# Reading a minibinder's interface with a bacterial heme synthase

A loop proline sits beside an exposed strand edge on the target, bacterial hydrogen peroxide-dependent heme synthase. The starting design, an 87-residue minibinder, gathers side chains around this proline, pairs its second strand with the strand edge, and lays its first helix alongside. The structures here are modeled, not measured, so every effect on binding should be read as a prediction.

Target sequence: MASRLFSFLAGSWGSWRIAQMTCLVGEPLPPAGRLAMVTGTPDSSPDPVAWVLRGIRSNERYVNRQERGQLTGAQQGLGRPASTCAALIPIRKTAAWWMLTQDERRAIFEEQSHHIQVGLKHLPPVARQLHHCRDLSEQEPFDFLTWFEYAPEYESAFDEMLAEMRASEEWAYVDREIDIRVVRDSYVDREIDIRVVRDS

Starting design: MSLKIPPYKIEVTLRRPVSDKTLNRLVKKVKKVAKGYSEDKFLTTIFRNGNKVIVEIYPFDAEYEEDVEELANEIREAFRNDPLLFQ

The two are predicted to dock like this:
């Protein structure tokens, strides 16, 4: 459990500089200059934190076994040196989405919106890690946190992938979405800040 | 970087609620203009509220305020010159 828990802290420290925050749907998040992605629950910090988002690293919910194998096989790991750009994309689904059956969600997710097909076109150049928030508590502000890392040269293609997903039928069931674009600061740390911190 | 300096704010009011398509176009305009500046000097936030699009640009240090003001002015002009924005 703790090894799959990730915390995203926005504030004045962290390996990632926040370059742009766009609220696509719903309420925005407070602005912050830096983002830290850490495993576990971070220790208390004297520095103010603008917000904290938490999620459990998980597989895609509405995929069959073959599709899960394809996604896992296509994804590159986090921390590649060339991937100096990243995006954190928190998403909340509507109450109507959660009242659907699993079969109905699967139909919207893949049969009508082609979510997996769109993702597979772009995943080899883009490292991806999905986190589920509802498994933590019903009070989490989002349902899913998706972390993407990519080389700057792929940013336009990544933007196109997101635009395609945002135009899909599935996105009618999104009632909050923030697009947080970050860049690794070459002056501060050469490694991605995903080190294990002490669980609390 | 602390966000202690007040942001430079661009607010545009449309005749109708801001559509997803319009918001996405404006995000692309902001990104394109911002690439002409040293992106490590500021944070840009973009959101909509009904028929308004709000862009805020936070300088990370007082020495960057002149550059951020120029950036804000360029974004404002890019929005003002968009022929589809006020239909």
């Amino acid at each position: 459990m703790a090894s799959r828990l990730f915390s995203f802290l926005a504030g004045s420290w962290g390996s990632w500089r926040i370059a742009q925050m766009t609220c696509l749907v719903g309420e925005p998040l407070p602005p912050a200059g830096r983002l830290a992605m850490v495993t576990g629950t971070p220790d208390s910090s004297p520095d103010p934190v603008a917000w904290v988002l938490r999620g459990i690293r998980s597989n895609e919910r509405y995929v069959n076994r073959q599709e899960r194998g394809q996604l896992t096989g296509a994804q590159q790991g986090l921390g590649r040196p060339a991937s100096t750009c990243a995006a954190l994309i928190p998403i909340r689904k509507t109450a109507a989405w959660w009242m659907l059956t699993q079969d109905e969600r699967r139909a919207i997710f893949e049969e009508q919106s082609h979510h997996i097909q769109v993702g597979l076109k772009h995943l080899p150049p883009v490292a991806r890690q999905l986190h589920h928030c509802r498994d933590l508590s019903e009070q989490e502000p989002f349902d899913f946190l998706t972390w993407f890392e990519y080389a700057p040269e792929y940013e336009s293609a990544f933007d196109e992938m997101l635009a395609e997903m945002r135009a899909s039928e599935e996105w009618a069931y999104v009632d909050r979405e923030i697009d947080i674009r970050v860049v690794r600061d070459s002056y501060v740390d050469r490694e991605i800040d995903i080190r294990v911190v002490r669980d609390s | 970087m602390s966000l202690k300096i007040p942001p430079y704010k661009i607010e545009v009011t449309l005749r109708r609620p801001v559509s997803d398509k319009t918001l996405n176009r404006l995000v692309k305009k902001v990104k394109k203009v911002a690439k002409g500046y040293s992106e490590d000097k500021f944070l840009t936030t973009i959101f909509r509220n009904g028929n308004k699009v709000i862009v805020e640009i936070y300088p990370f240090d007082a020495e960057y305020e002149e550059d951020v003001e120029e950036l804000a002015n360029e974004i404002r002009e890019a929005f003002r010159n968009d022929p589809l924005l006020f239909q």

## 1. Y58M

Q: What does Y58M, in the binder's third strand, do to the starting design?

A: It is predicted to destabilize the complex greatly. Binder Y58 rests against the loop proline, target P31, whereas the methionine version has no reliable placement on the target. Aromatic rings often stack well on proline, and a flexible chain probably cannot replace that flat face.

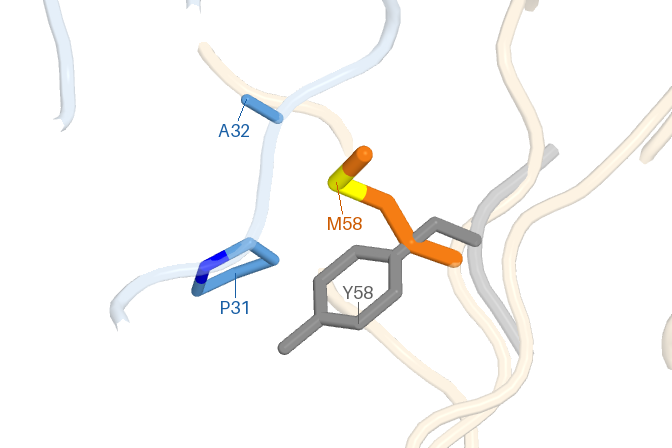
Y58M near target P31 and A32, with the old side chain in gray, the new one in orange and target residues in blue. In every panel, a dashed line is a polar contact in that particular model; some don't hold up in repeat predictions, and the text doesn't count them.

## 2. R48W

Q: How does R48W, in the second strand, fare?

A: It comes out far behind the start in the prediction. Binder R48 donates a hydrogen bond to the backbone of target L24, and with tryptophan the binding arrangement becomes uncertain. The rigid ring may lack the reach and geometry to preserve that bond.

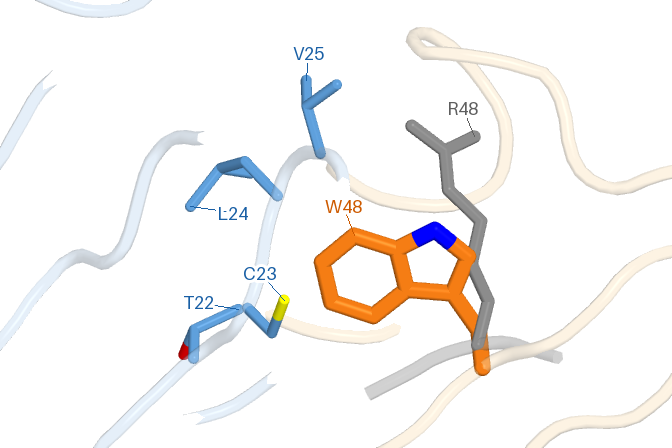
R48W, laid onto the earlier design's pose, beside target T22, C23, L24 and V25.

## 3. I5V/L43V

Q: What follows from I5V/L43V, which shortens side chains in the opening loop and second strand?

A: The pair is predicted to destabilize the starting complex severely. Binder I5 has no lasting target contact, but L43 nestles among target I18, A19, Q20, P31 and A32. The variant cannot be placed with confidence. Lost packing at position 43 is a plausible cause, though neither change is tested alone.

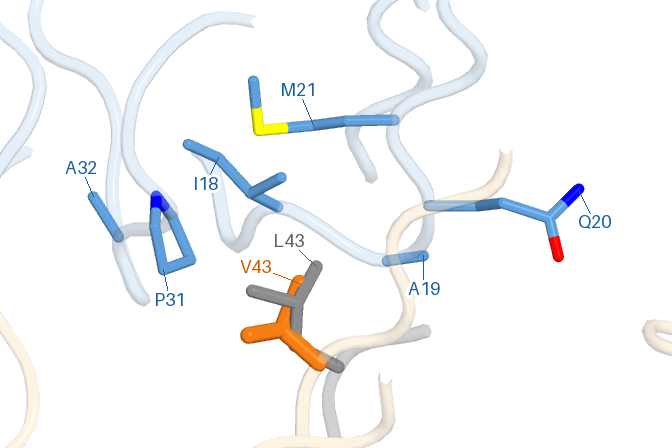
L43V among target I18, A19, Q20, M21, P31 and A32.

## 4. Y58R

Q: What if Y58R puts a positive charge in the third strand?

A: This design falls far behind the start in the prediction. No dependable arrangement replaces the one in which tyrosine meets target P31. Both methionine and arginine fare poorly here, which suggests that the tyrosine ring matters more than side-chain length.

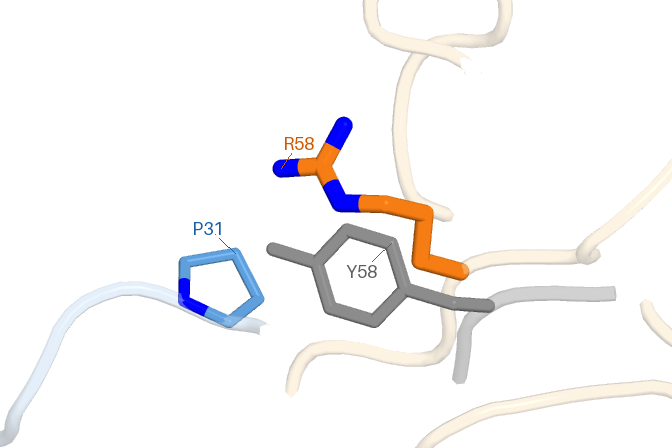
Y58R next to target P31.

## 5. M1R/F42I

Q: How does M1R/F42I, at the chain's beginning and in the second strand, compare with the start?

A: It comes out behind in the prediction, so the start remains the best design so far. Binder M1 shares a backbone hydrogen bond with target S12, while F42 only grazes target I18 and A19. The variant's position on the target is unclear, and these contacts do not explain which change is responsible.

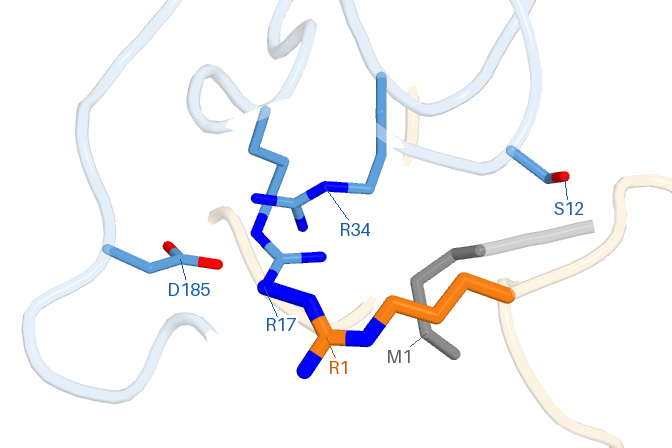
M1R with target S12, R17, R34 and D185.

## 6. K31R/E39P

Q: What is the effect of K31R/E39P, in the first helix and a following loop?

A: Together they are predicted to stabilize the complex, and both carry forward in the best design so far. Binder K31 forms salt bridges with target E155 and D159. R31 instead bridges D159 and D179, hydrogen-bonds to Q20, and lies against Q20 and R181, although the like charge of target R181 remains close. Arginine's broad charged tip may suit this cluster of polar partners.

Binder P39 keeps the backbone hydrogen bond that E39 makes to target R17, and might stiffen the loop. Elsewhere, binder F47 loses contact with target P28. The gain cannot be assigned to either change alone.

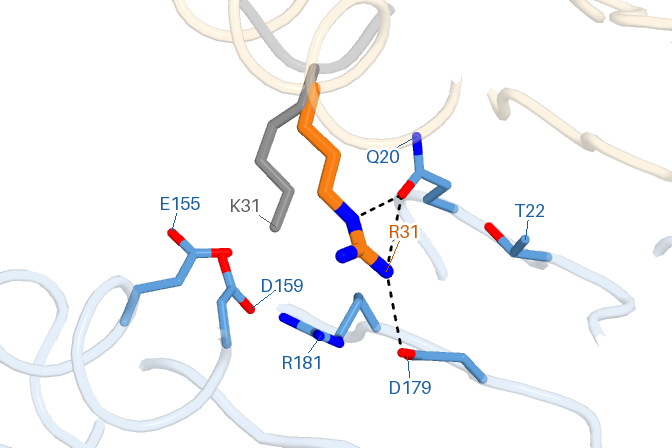
K31R amid target Q20, T22, E155, D159, D179 and R181.

## 7. L3F

Q: What happens when L3F brings a ring into the opening loop?

A: The design comes out ahead in the prediction and becomes the best design so far. Like leucine, binder F3 leans on target P31 and A32, and its flat ring probably covers this small nonpolar surface better. Binder M1 also trades its backbone bond to target S12 for packing against target P48.

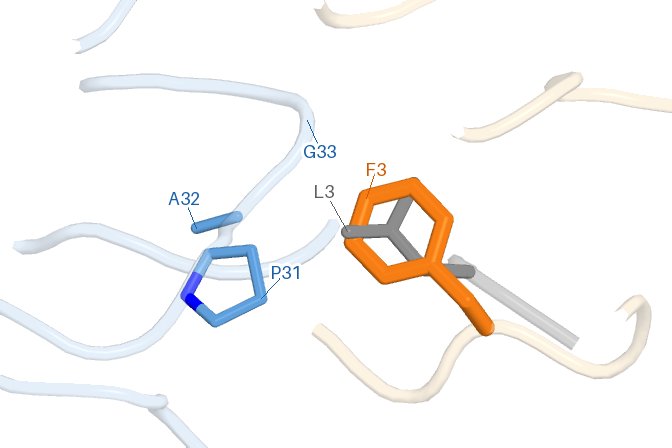
L3F beside target P31, A32 and G33.

## 8. F3N/T44S

Q: Where does F3N/T44S, in the opening loop and second strand, leave the design?

A: It lands far behind the best design so far in the prediction. Before the changes, binder F3 covers target P31 and A32, and T44 pairs its backbone with target A19 and M21. Afterward, no trustworthy arrangement emerges. Asparagine removes nonpolar surface, while serine can make the same backbone bonds but favors strands less than threonine, so either change could contribute.

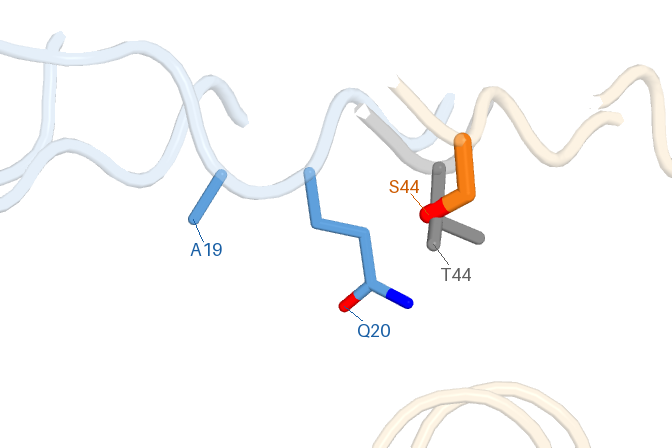
T44S alongside target A19 and Q20.

## 9. N24L

Q: How does the complex respond to N24L, in the first helix?

A: The change is predicted to stabilize it, and joins K31R/E39P and L3F in the best design so far. Binder N24 only brushes target L24 and R166, whereas the new leucine packs against both. A nonpolar side chain likely suits the target's leucine and the hydrocarbon stretch of its arginine.

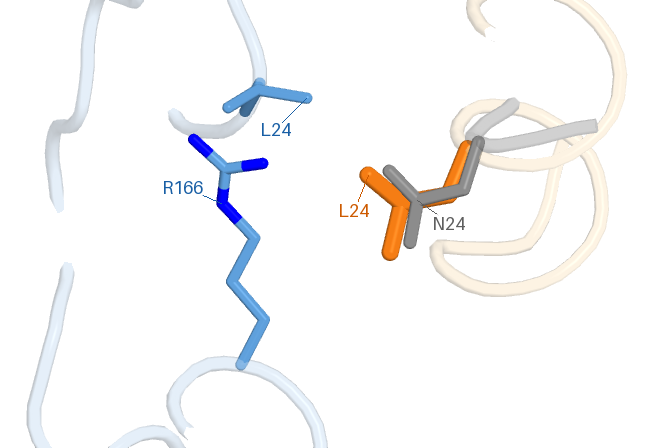
Binder change N24L near target L24 and R166.

## 10. R48M

Q: What comes of R48M, an uncharged replacement in the second strand?

A: It is predicted to destabilize the complex sharply and is not kept. The arginine's hydrogen bond to the backbone of target L24 gives way to a faint touch, and binder L24 also loses its packing against that residue. Methionine cannot donate this bond. Taken with R48W, the result suggests a need for a long, flexible donor.

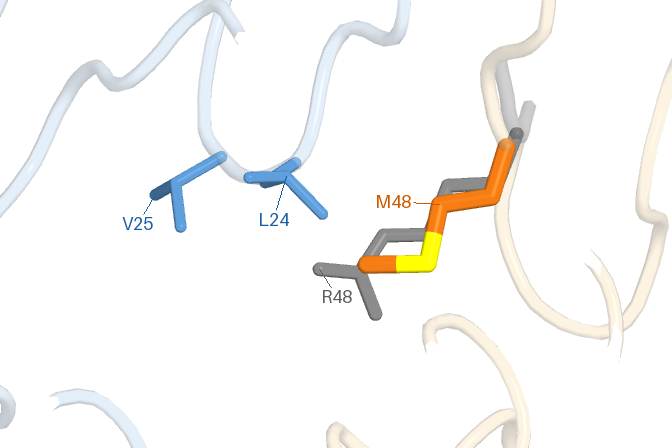
R48M next to target L24 and V25.

## 11. F60K

Q: How does F60K, in the loop after the third strand, turn out?

A: The prediction puts it far behind the best design so far. Binder F60 lies against target R17 and G33, while K60 hydrogen-bonds to the backbone of target I18. Binder T44 gains a bond to the backbone of target A19, but R31 loses its packing against target Q20 and its salt bridge to D179. The new hydrogen bonds apparently do not repay these losses and the missing ring.

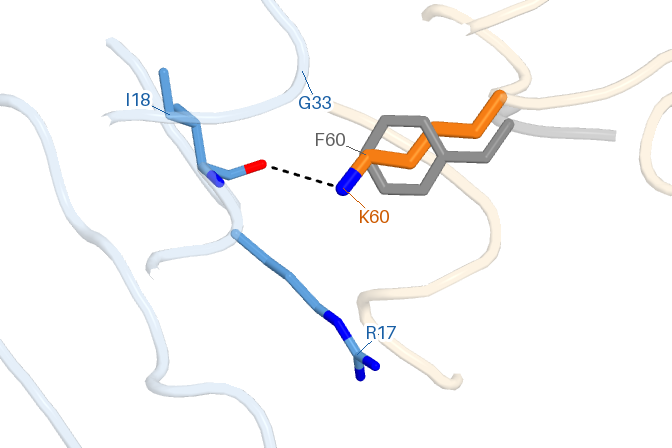
F60K with target R17, I18 and G33.

## 12. L43F

Q: What does the added bulk of L43F do in the second strand?

A: It is predicted to destabilize the complex greatly, so leucine stays. In the best design so far, binder L43 touches target I18, Q20 and P31, and phenylalanine adds M21. Binder R31 gains a salt bridge to target E155 but loses the one to D179, along with its Q20 packing. Binder T44 gains a bond to the backbone of target A19, while binder D40 parts from target R17. The larger ring seems to fit only by disturbing the surrounding interface.

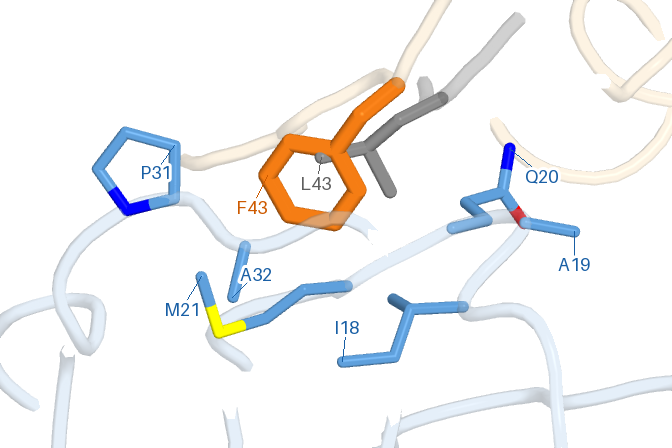
L43F among target I18, A19, Q20, M21, P31 and A32.

## 13. L43E

Q: What about L43E, a negative charge at the same position?

A: In the prediction, it comes out far behind the best design so far. Glutamate still meets target I18 and P31 and hydrogen-bonds to the backbones of A32 and G33, but no longer packs against Q20. Binder R31 loses its Q20 packing and D179 salt bridge, and binder F60 leaves target R17. Partly burying a charge probably costs more than the new bonds return.

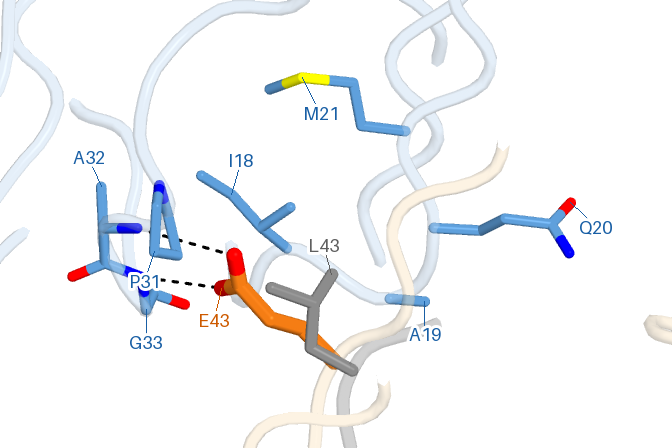
L43E near target I18, Q20, P31, A32 and G33.

## 14. F3Y

Q: What results when F3Y adds a hydroxyl in the opening loop?

A: The change is predicted to destabilize the complex strongly and is dropped. Tyrosine retains the contacts with target P31 and A32 and adds a hydrogen bond to the backbone of G33. However, the binder shifts, and its R31 loses the salt bridge to target D179. Accommodating the hydroxyl may pull the binder out of its better alignment.

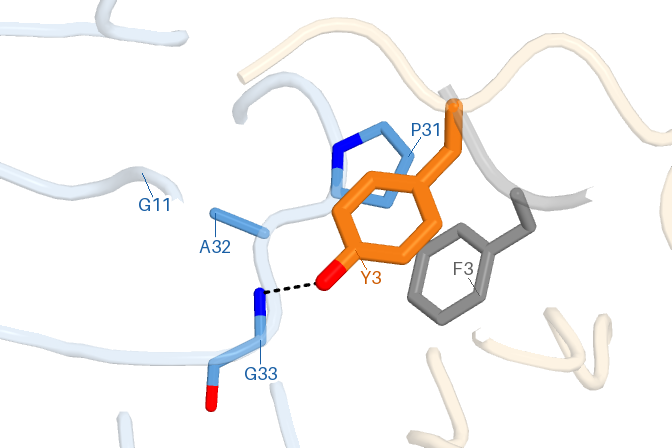
F3Y beside target G11, P31, A32 and G33.

## 15. F3I

Q: How does F3I, a branched side chain in that loop, compare?

A: It comes out far behind the best design so far in the prediction. Isoleucine touches target G33 as well as P31 and A32, yet binder R31 and I46 both lose packing against target Q20, and R31's bridge to D179 disappears. Position 3 seems to depend on shape as well as nonpolar character.

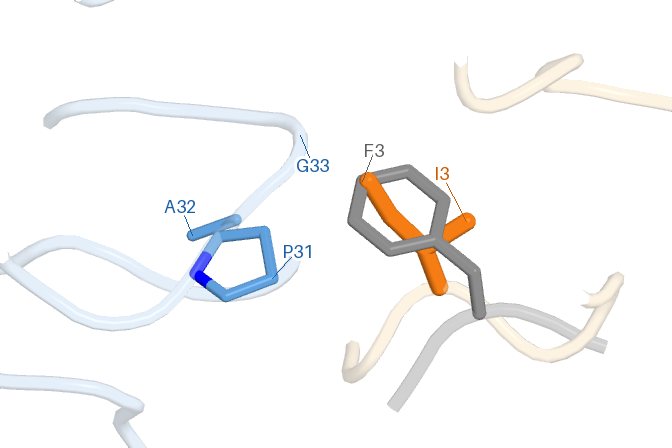
F3I with target P31, A32 and G33.

## The resulting design

The best design overall is design 9, which carries L3F/N24L/K31R/E39P. It comes out far ahead of the start in the prediction, and its interface is modeled with confidence.

Final sequence: MSFKIPPYKIEVTLRRPVSDKTLLRLVKKVRKVAKGYSPDKFLTTIFRNGNKVIVEIYPFDAEYEEDVEELANEIREAFRNDPLLFQ

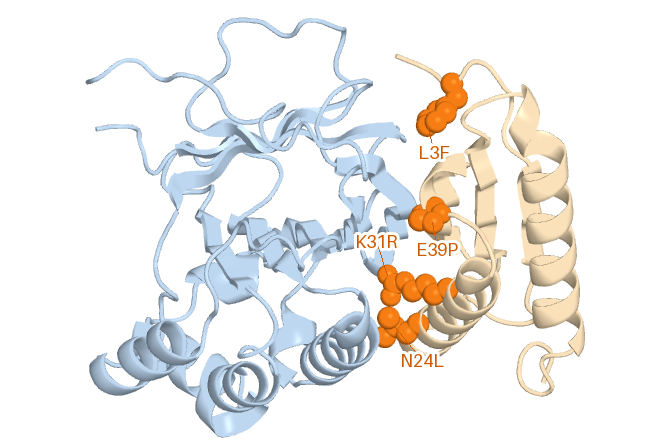
The whole final complex, with the target in pale blue, the binder in pale orange and side chains that differ from the start as orange spheres.

## What this target wants from a binder

The predictions favor a binder strand paired with the target's exposed edge, with binder T44 and I46 bonding through their backbones to target A19, M21 and C23. They also favor arginine at binder position 48, reaching the backbone of target L24.

Around target P31, the preferred binder side chains are phenylalanine at 3, medium-sized leucine at 43 and tyrosine at 58. Nearby, the ring of binder F60 covers target R17 and G33, with binder D40 also against R17. On the helix, nonpolar binder L23, L24 and V27 meet the patch formed by target T22, L24 and R166. Binder R31, favored in combination with P39, engages target Q20, D159 and D179.

The predictions argue against removing those rings, adding a hydroxyl at position 3, putting extra bulk or negative charge at 43, or replacing R48 with a largely nonpolar residue. A new local contact is worth judging against the whole interface, since several designs that gain one lose the salt bridge to target D179 and are predicted to bind much less well.